The target is Barstar, an RNase (barnase) inhibitor from Lachnospira.

Target sequence: MQKYSHTLTIDGNNFNDLEGFYNEIARVFTDGSFPIGHNLDALNDLLIGGNGVYKVGEPVLIRWENANKSKIDLGYNATANYYDSRMKKCHPSNRAIFQKNLDDAKSYTGDTLFDIICKMLDQNKDLIHNCNLVLL

Starting minibinder sequence: DRNLEIAAHRLRATGFGKDEDDPLFKEIKKVMEENGLDVNGPLSDRKYLKRALEIMIENFPKYKKHYEEILDLL

Predicted starting complex, target first:
Amino acid sequence: MQKYSHTLTIDGNNFNDLEGFYNEIARVFTDGSFPIGHNLDALNDLLIGGNGVYKVGEPVLIRWENANKSKIDLGYNATANYYDSRMKKCHPSNRAIFQKNLDDAKSYTGDTLFDIICKMLDQNKDLIHNCNLVLL
Amino acid sequence: DRNLEIAAHRLRATGFGKDEDDPLFKEIKKVMEENGLDVNGPLSDRKYLKRALEIMIENFPKYKKHYEEILDLL
């Protein structure tokens, strides 16, 4: 019995930062047929499926090749830069949360961008996502 | 309404959202404003979602087929 309807591979050697990560996601998850938003909320919506590569609810295996490189590239420094940029442009009601996350990243604590993205790519316990992640 | 939820998430995945930093969202916001639609409107409202998708189809012909497939859910 086939466990996964699709196997999709992203490669940490194809990107060095968060913007490059979004471009790799677009290359793999859209086959070029539509654009994706360059933000984590858009990624979360994309992962539900129904966007041409796989149907909503289909079980997907996501292979992250050279993931150790991406763990470094999207580590605490990148995470601090991410929250610093977001805090400067966010709605005032979100500033306290982004400030806390920025302070944590500067102290090498809490989740990195890599950690957050891995959790999103491994969502298979809710009602609308069926994604399974393997780090290689 | 499951189809409405699916259509909403598919539209958001392409950059339709509230993130002012996203270059694609800025383009979508401009297009929606030019067509008299509040980009922050409720994607849970079928009439709003249909109108938003119609505007996307008219203004992003490279992706017309994709947005038509989403509209067909409604």
């Amino acid at each position: 019995m086939q466990k996964y309807s699709h196997t999709l591979t992203i490669d940490g050697n194809n990107f060095n930062d968060l913007e490059g990560f979004y471009n790799e996601i677009a290359r793999v998850f859209t086959d070029g047929s539509f654009p994706i938003g360059h933000n984590l909320d858009a990624l979360n919506d994309l992962l539900i499926g129904g966007n041409g590569v796989y149907k909503v609810g289909e079980p997907v295996l996501i292979r992250w090749e050279n993931a150790n490189k991406s763990k470094i590239d999207l580590g605490y420094n990148a995470t601090a830069n991410y929250y610093d940029s977001r805090m400067k442009k966010c709605h005032p009601s979100n500033r306290a949360i982004f400030q806390k996350n920025l302070d944590d990243a500067k102290s090498y604590t809490g989740d990195t961008l890599f950690d957050i993205i891995c959790k999103m790519l491994d969502q298979n316990k809710d009602l609308i996502h069926n994604c399974n992640l393997v780090l290689l | 309404d499951r189809n409405l939820e699916i259509a909403a998430h598919r539209l958001r995945a392409t950059g339709f959202g509230k993130d002012e930093d996203d270059p694609l969202f800025k383009e979508i916001k401009k297009v929606m404003e030019e067509n008299g639609l509040d980009v922050n409107g409720p994607l849970s409202d079928r009439k709003y979602l249909k109108r938003a998708l119609e505007i996307m189809i008219e203004n992003f012909p490279k992706y017309k087929k994709h947005y038509e497939e989403i509209l067909d859910l409604l």

All structures and binding changes described here were predicted by computer, not measured in the lab.

## Mutant 1: H9K

His9, in the binder's first helix, rested against the target's Asp45 and Ile48. Replacing it with lysine was predicted to boost binding greatly, and H9K entered the parent sequence. Lys9 kept those contacts, reached the target's Ile128 and formed a salt bridge with Asp45. Lysine probably suited this spot because it pairs a dependable positive charge with a hydrocarbon stem that can lie against isoleucines.

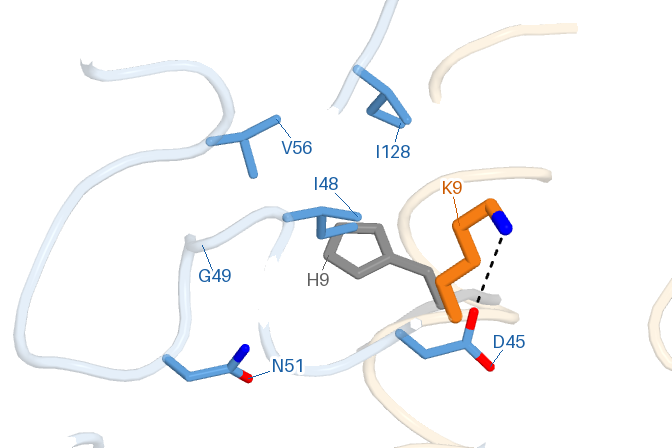
H9K near the target's Asp45, Ile48 and Ile128, with the old side chain gray, the new one orange and target residues blue. Dashes in these pictures mark polar contacts in a single prediction; the text counts only contacts that most of the models share.

## Mutant 2: K62L

The binder's Lys62 sat in a loop and only grazed the target's Ser33. Leucine here was predicted to be very damaging, leaving no reliable binding arrangement. So faint a contact does not explain the loss.

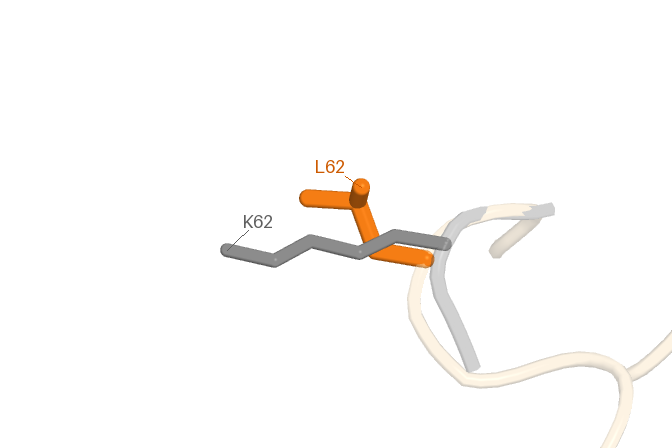
K62L laid onto the parent's pose, with no target residue close enough to draw.

## Mutant 3: T14P and G15L

Thr14, at the end of the binder's first helix, leaned on the target's Pro35, while the loop residue Gly15 brushed the target's Ile36 and Gly37. The modelled interaction got much weaker, and the binder could not be placed with confidence. Proline lacks the backbone hydrogen a helix uses, and leucine cannot bend like glycine, so either may have distorted this turn.

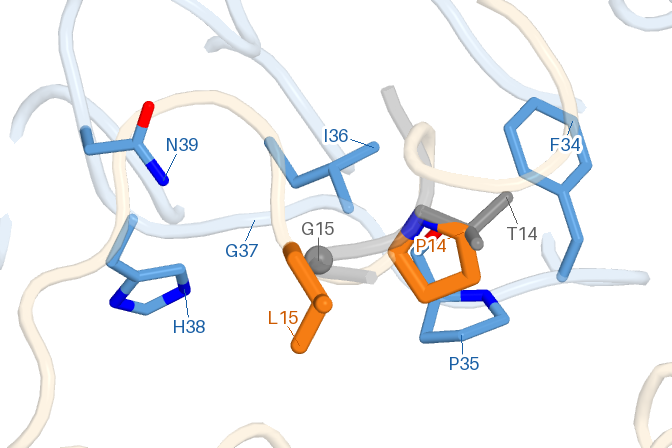
T14P and G15L laid onto the parent's pose, near the target's Pro35, Ile36 and Gly37.

## Mutant 4: T14F

Here Thr14 alone was changed, putting phenylalanine in place of the side chain that met the target's Pro35. Predicted binding diminished sharply, with no dependable pose. Aromatic rings often stack well on proline, but this site may have been too tight for one.

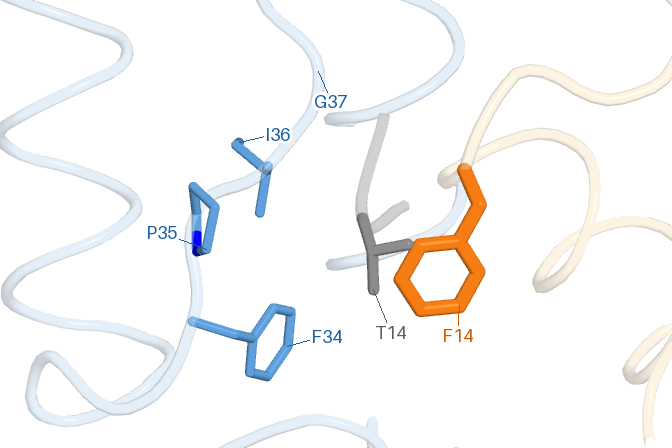
T14F beside the target's Phe34, Pro35, Ile36 and Gly37.

## Mutant 5: Y63K

The binder's Tyr63 lay in a loop against the target's Ser33, Phe34 and Pro35. Lysine proved highly damaging in the prediction, and no convincing complex emerged. The flat tyrosine ring probably covered the nonpolar Phe34 and Pro35 in a way that a thin, charged side chain could not.

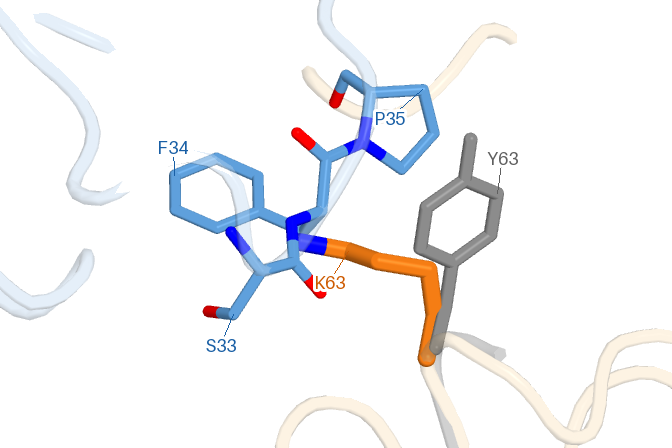
Y63K laid onto the parent's pose, beside the target's Ser33, Phe34 and Pro35.

## Mutant 6: K62F

Lys62, with its light touch on the target's Ser33, next became phenylalanine. The modelled interaction weakened severely and the pose became uncertain. Like leucine, phenylalanine removed a positive charge, which may have mattered more than the direct contact.

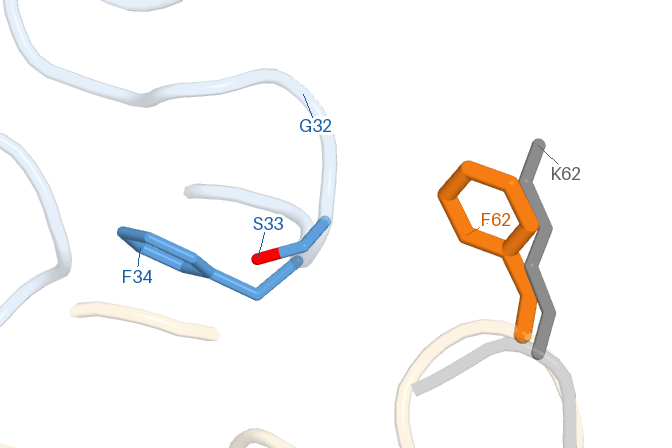
K62F laid onto the parent's pose, near the target's Gly32, Ser33 and Phe34.

## Mutant 7: D19N and D22T

In the loop after the binder's first helix, Asp19 skimmed the target's His38 and Asn39, and Asp22 hydrogen-bonded to the His38 backbone. Together the mutations were predicted to diminish binding greatly.

Asn19 made no lasting contact, and Thr22 touched His38 without the hydrogen bond. New contacts appeared elsewhere, including binder Lys18 with target Asn39. However, the binder's Ile6 left the target's Val56, and its Lys9 lost both Ile48 and the salt bridge to Asp45. Altering the acidic loop may have shifted the whole binder.

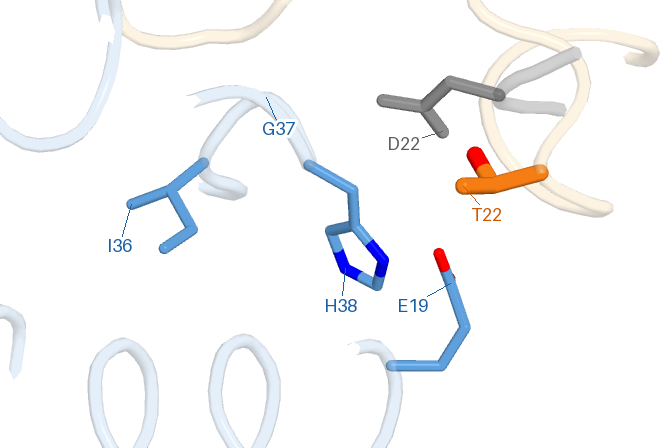
D22T near the target's Ile36, Gly37 and His38.

## Mutant 8: R10N, R12M, D22G and L24V

On the binder's first helix, Arg10 hydrogen-bonded to the backbone of the target's Gly50, and Arg12 formed a salt bridge with its Asp45. Further along, Asp22 bonded to the target's His38 backbone, and Leu24 in the second helix met its Pro35. The set was predicted to be very damaging and gave no trustworthy pose. Methionine cannot form a salt bridge and the other replacements were shorter, so any of them could have contributed.

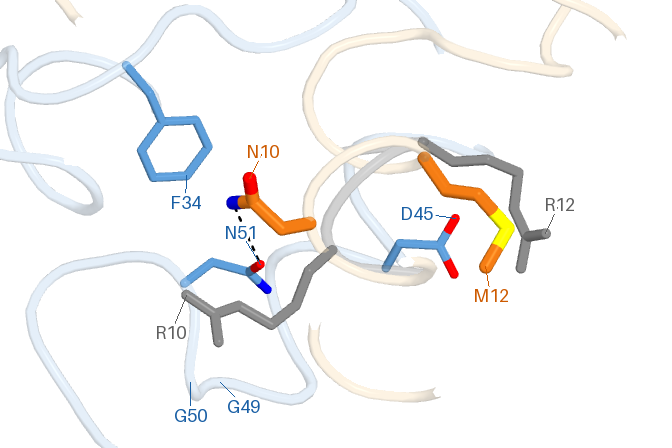
R10N and R12M near the target's Asp45, Gly49 and Gly50.

## Mutant 9: R10H, T14F, K18R and Y63Q

The binder's Arg10 held the target's Gly50 backbone, Thr14 and Tyr63 shared its Pro35, and the loop residue Lys18 made a salt bridge with its Asp41. Computed binding fell steeply, and the binder's position was unresolved. T14F had done this alone, so little could be learned about the other mutations.

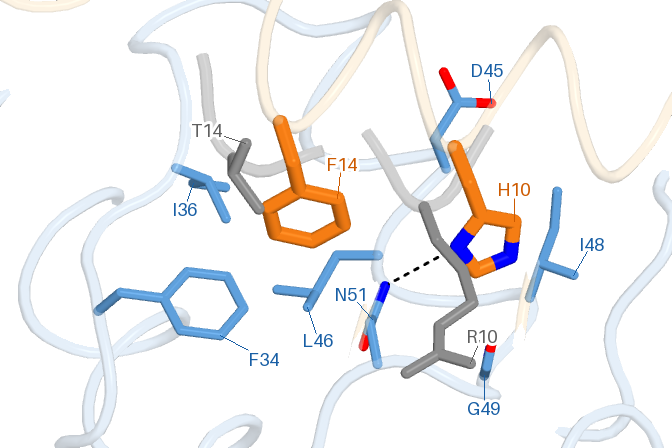
R10H and T14F near the target's Phe34, Ile36, Asp45 and Gly49.

## Mutant 10: K62D and H66D

The binder's Lys62 lay just within reach of the target's Ser33, and His66, in the fourth helix, touched its Phe34 and Asn51. With aspartate at both positions, the modelled interaction got far weaker and no clear pose remained. Losing the positive charge at 62 again was a possible cause, as was placing an acid beside the nonpolar Phe34.

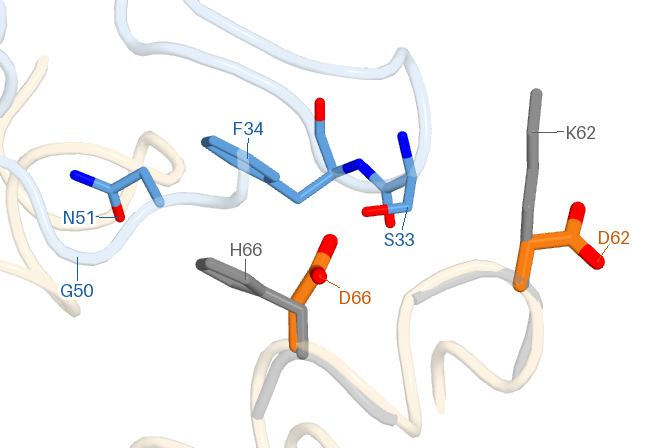
H66D and K62D laid onto the parent's pose, near the target's Ser33, Phe34 and Asn51.

## Mutant 11: I6V and T14V

Along the binder's first helix, Ile6 contacted the target's Val56 and Thr14 its Pro35. The valine pair was predicted to diminish binding drastically, with no credible complex. Val6 may have fallen short of Val56. Alternatively, since valine matches threonine in size, the missing hydroxyl at 14 may have mattered.

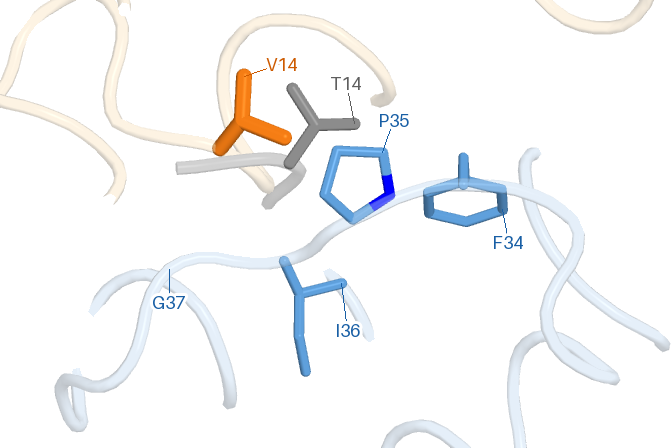
T14V beside the target's Phe34, Pro35, Ile36 and Gly37.

## Mutant 12: R10K, T14D, K18R and D19M

In the parent sequence, Arg10 bonded to the target's Gly50, Thr14 met its Pro35, Lys18 paired with its Asp41, and Asp19 lightly touched its His38 and Asn39. The prediction was strongly damaging, again without a reliable arrangement. An acid against nonpolar Pro35 was one plausible cause, though no mutation was isolated.

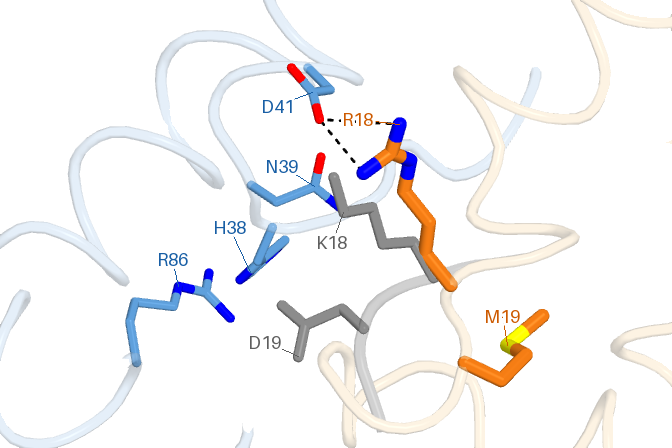
K18R and D19M near the target's His38, Asn39, Asp41 and Arg86.

## Mutant 13: F16Y and K18Y

Both positions lay in the binder's loop after the first helix, where Phe16 had no consistent target contact and Lys18 formed its salt bridge with the target's Asp41. The pair was predicted to be advantageous, and both tyrosines joined the parent sequence. Neither engaged the target steadily, and the binder's His66 lost touch with the target's Asn51. The contacts do not account for the gain, though the Lys18 salt bridge was apparently dispensable.

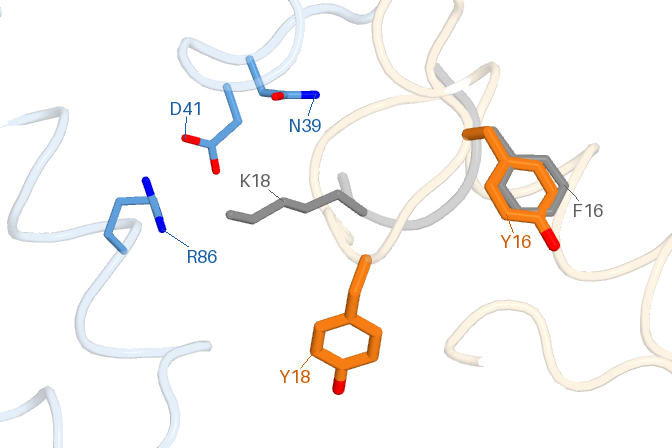
K18Y and F16Y near the target's Asn39, Asp41 and Arg86.

## Mutant 14: R10E, R12S, G15D and D19N

The binder's Arg10 and Arg12 held the target's Gly50 and Asp45, Gly15 skirted its Ile36 and Gly37, and Asp19 rested on its Asn39. Modelled binding became much weaker, with no well-defined pose. Removing arginines and adding acids probably suited the surface around Asp45 poorly, but the individual effects could not be separated.

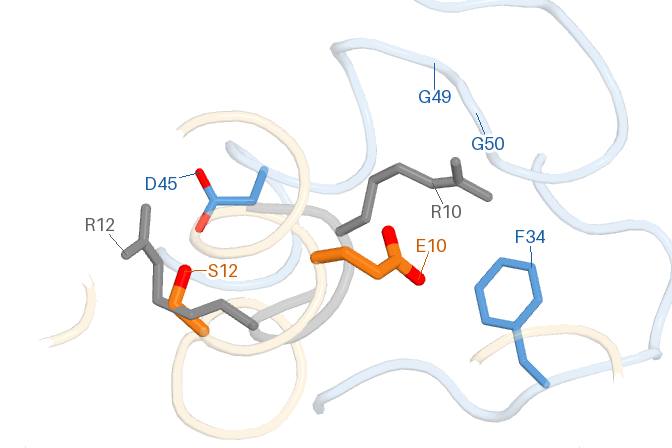
R10E and R12S laid onto the parent's pose, near the target's Asp45, Gly49 and Gly50.

## Mutant 15: K30R

Lys30, in the binder's second helix, had no regular contact with the target. Arginine was predicted to be tolerated, leaving binding about the same, and was not carried forward. Arg30 also stayed clear of the target, and only a few contacts shifted elsewhere, as might be expected for a like-charged swap away from the interface.

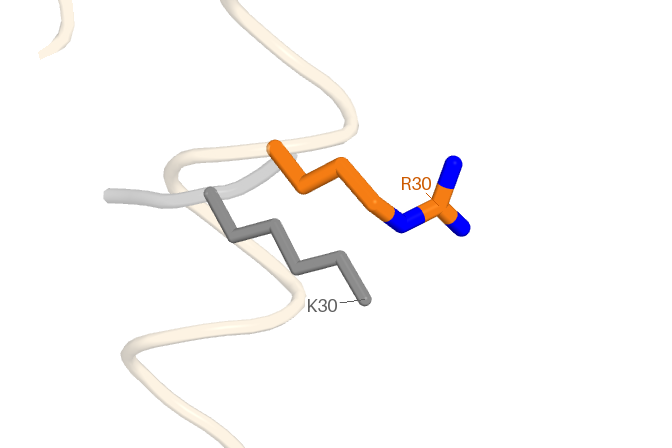
K30R, with no target residue close enough to draw.

## Mutant 16: R2I, K9R, D21E and D72E

The binder's Arg2 grazed the target's Leu127, while Lys9 lay against its Ile48 and paired with its Asp45. Asp21, in the loop, made a salt bridge with the target's Lys89, and Asp72, in the fourth helix, had no stable contact. The modelled interaction got stronger, and all four mutations were kept.

Arg9 and Glu21 preserved the salt bridges, Arg9 also touched the target's Ile128, Ile2 just reached that residue, and Glu72 remained free. The binder's Tyr18 now settled against the target's Ala42 and Asp45, hydrogen-bonding to the latter, while Arg12 kept its salt bridge to Asp45 but fitted less closely. The longer charged side chains may have let the loop seat better, although no single mutation can take the credit.

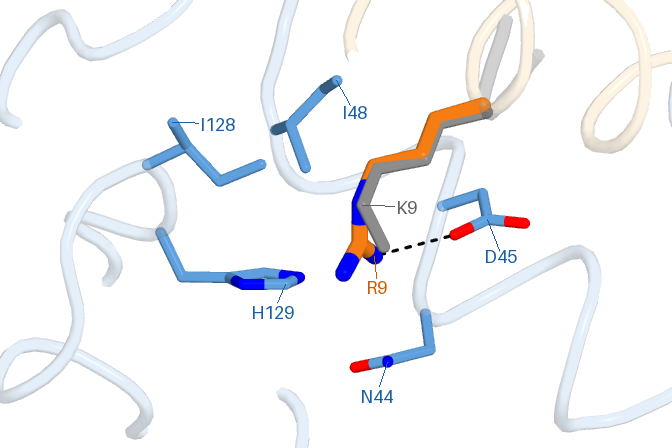
K9R near the target's Asp45, Ile48 and Ile128.

## What the target wants

Mutant 16 was the best design overall, with a confidently modelled interface and far stronger predicted binding than the start. It carried R2I, H9R, F16Y, K18Y, D21E and D72E.

Final sequence: DINLEIAARRLRATGYGYDEEDPLFKEIKKVMEENGLDVNGPLSDRKYLKRALEIMIENFPKYKKHYEEILELL

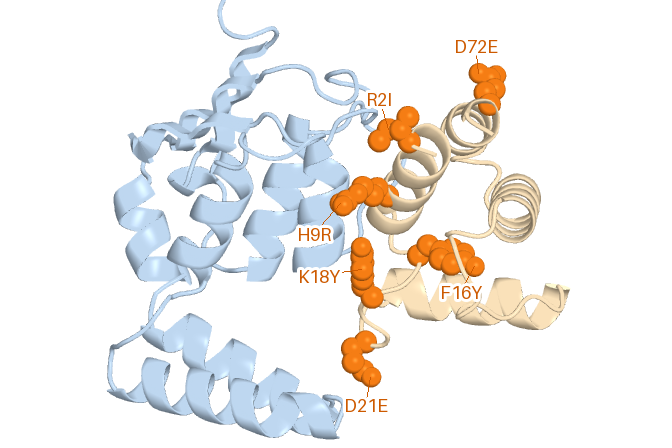
The final complex, with the target pale blue, the binder pale orange and side chains that differ from the start as orange spheres.

The predictions favor a long, positive side chain at binder position 9, pairing with the target's Asp45 while lying along Ile48 and Ile128. This was the only gain traced to a single mutation. The binder's Arg12, Ala13 and Tyr18 also gathered around Asp45, and its Ile6 and Arg10 secured the same helix to the target's Val56 and Gly50.

In the binder's loop, the models favor keeping the acids: Asp19 for the target's Arg86, Glu21 for Lys89, and Asp22 for His38 and Asn39. Around the target's Phe34 and Pro35, they favor a compact threonine at binder position 14 and an aromatic ring at 63, supported by Leu24 and His66.

The clearest things to avoid were a bulky ring at 14, lysine at 63 and a hydrophobic replacement for Lys62. Mutants that replaced Arg10, Arg12 or Asp22 were also predicted to bind much more weakly, though always alongside other mutations.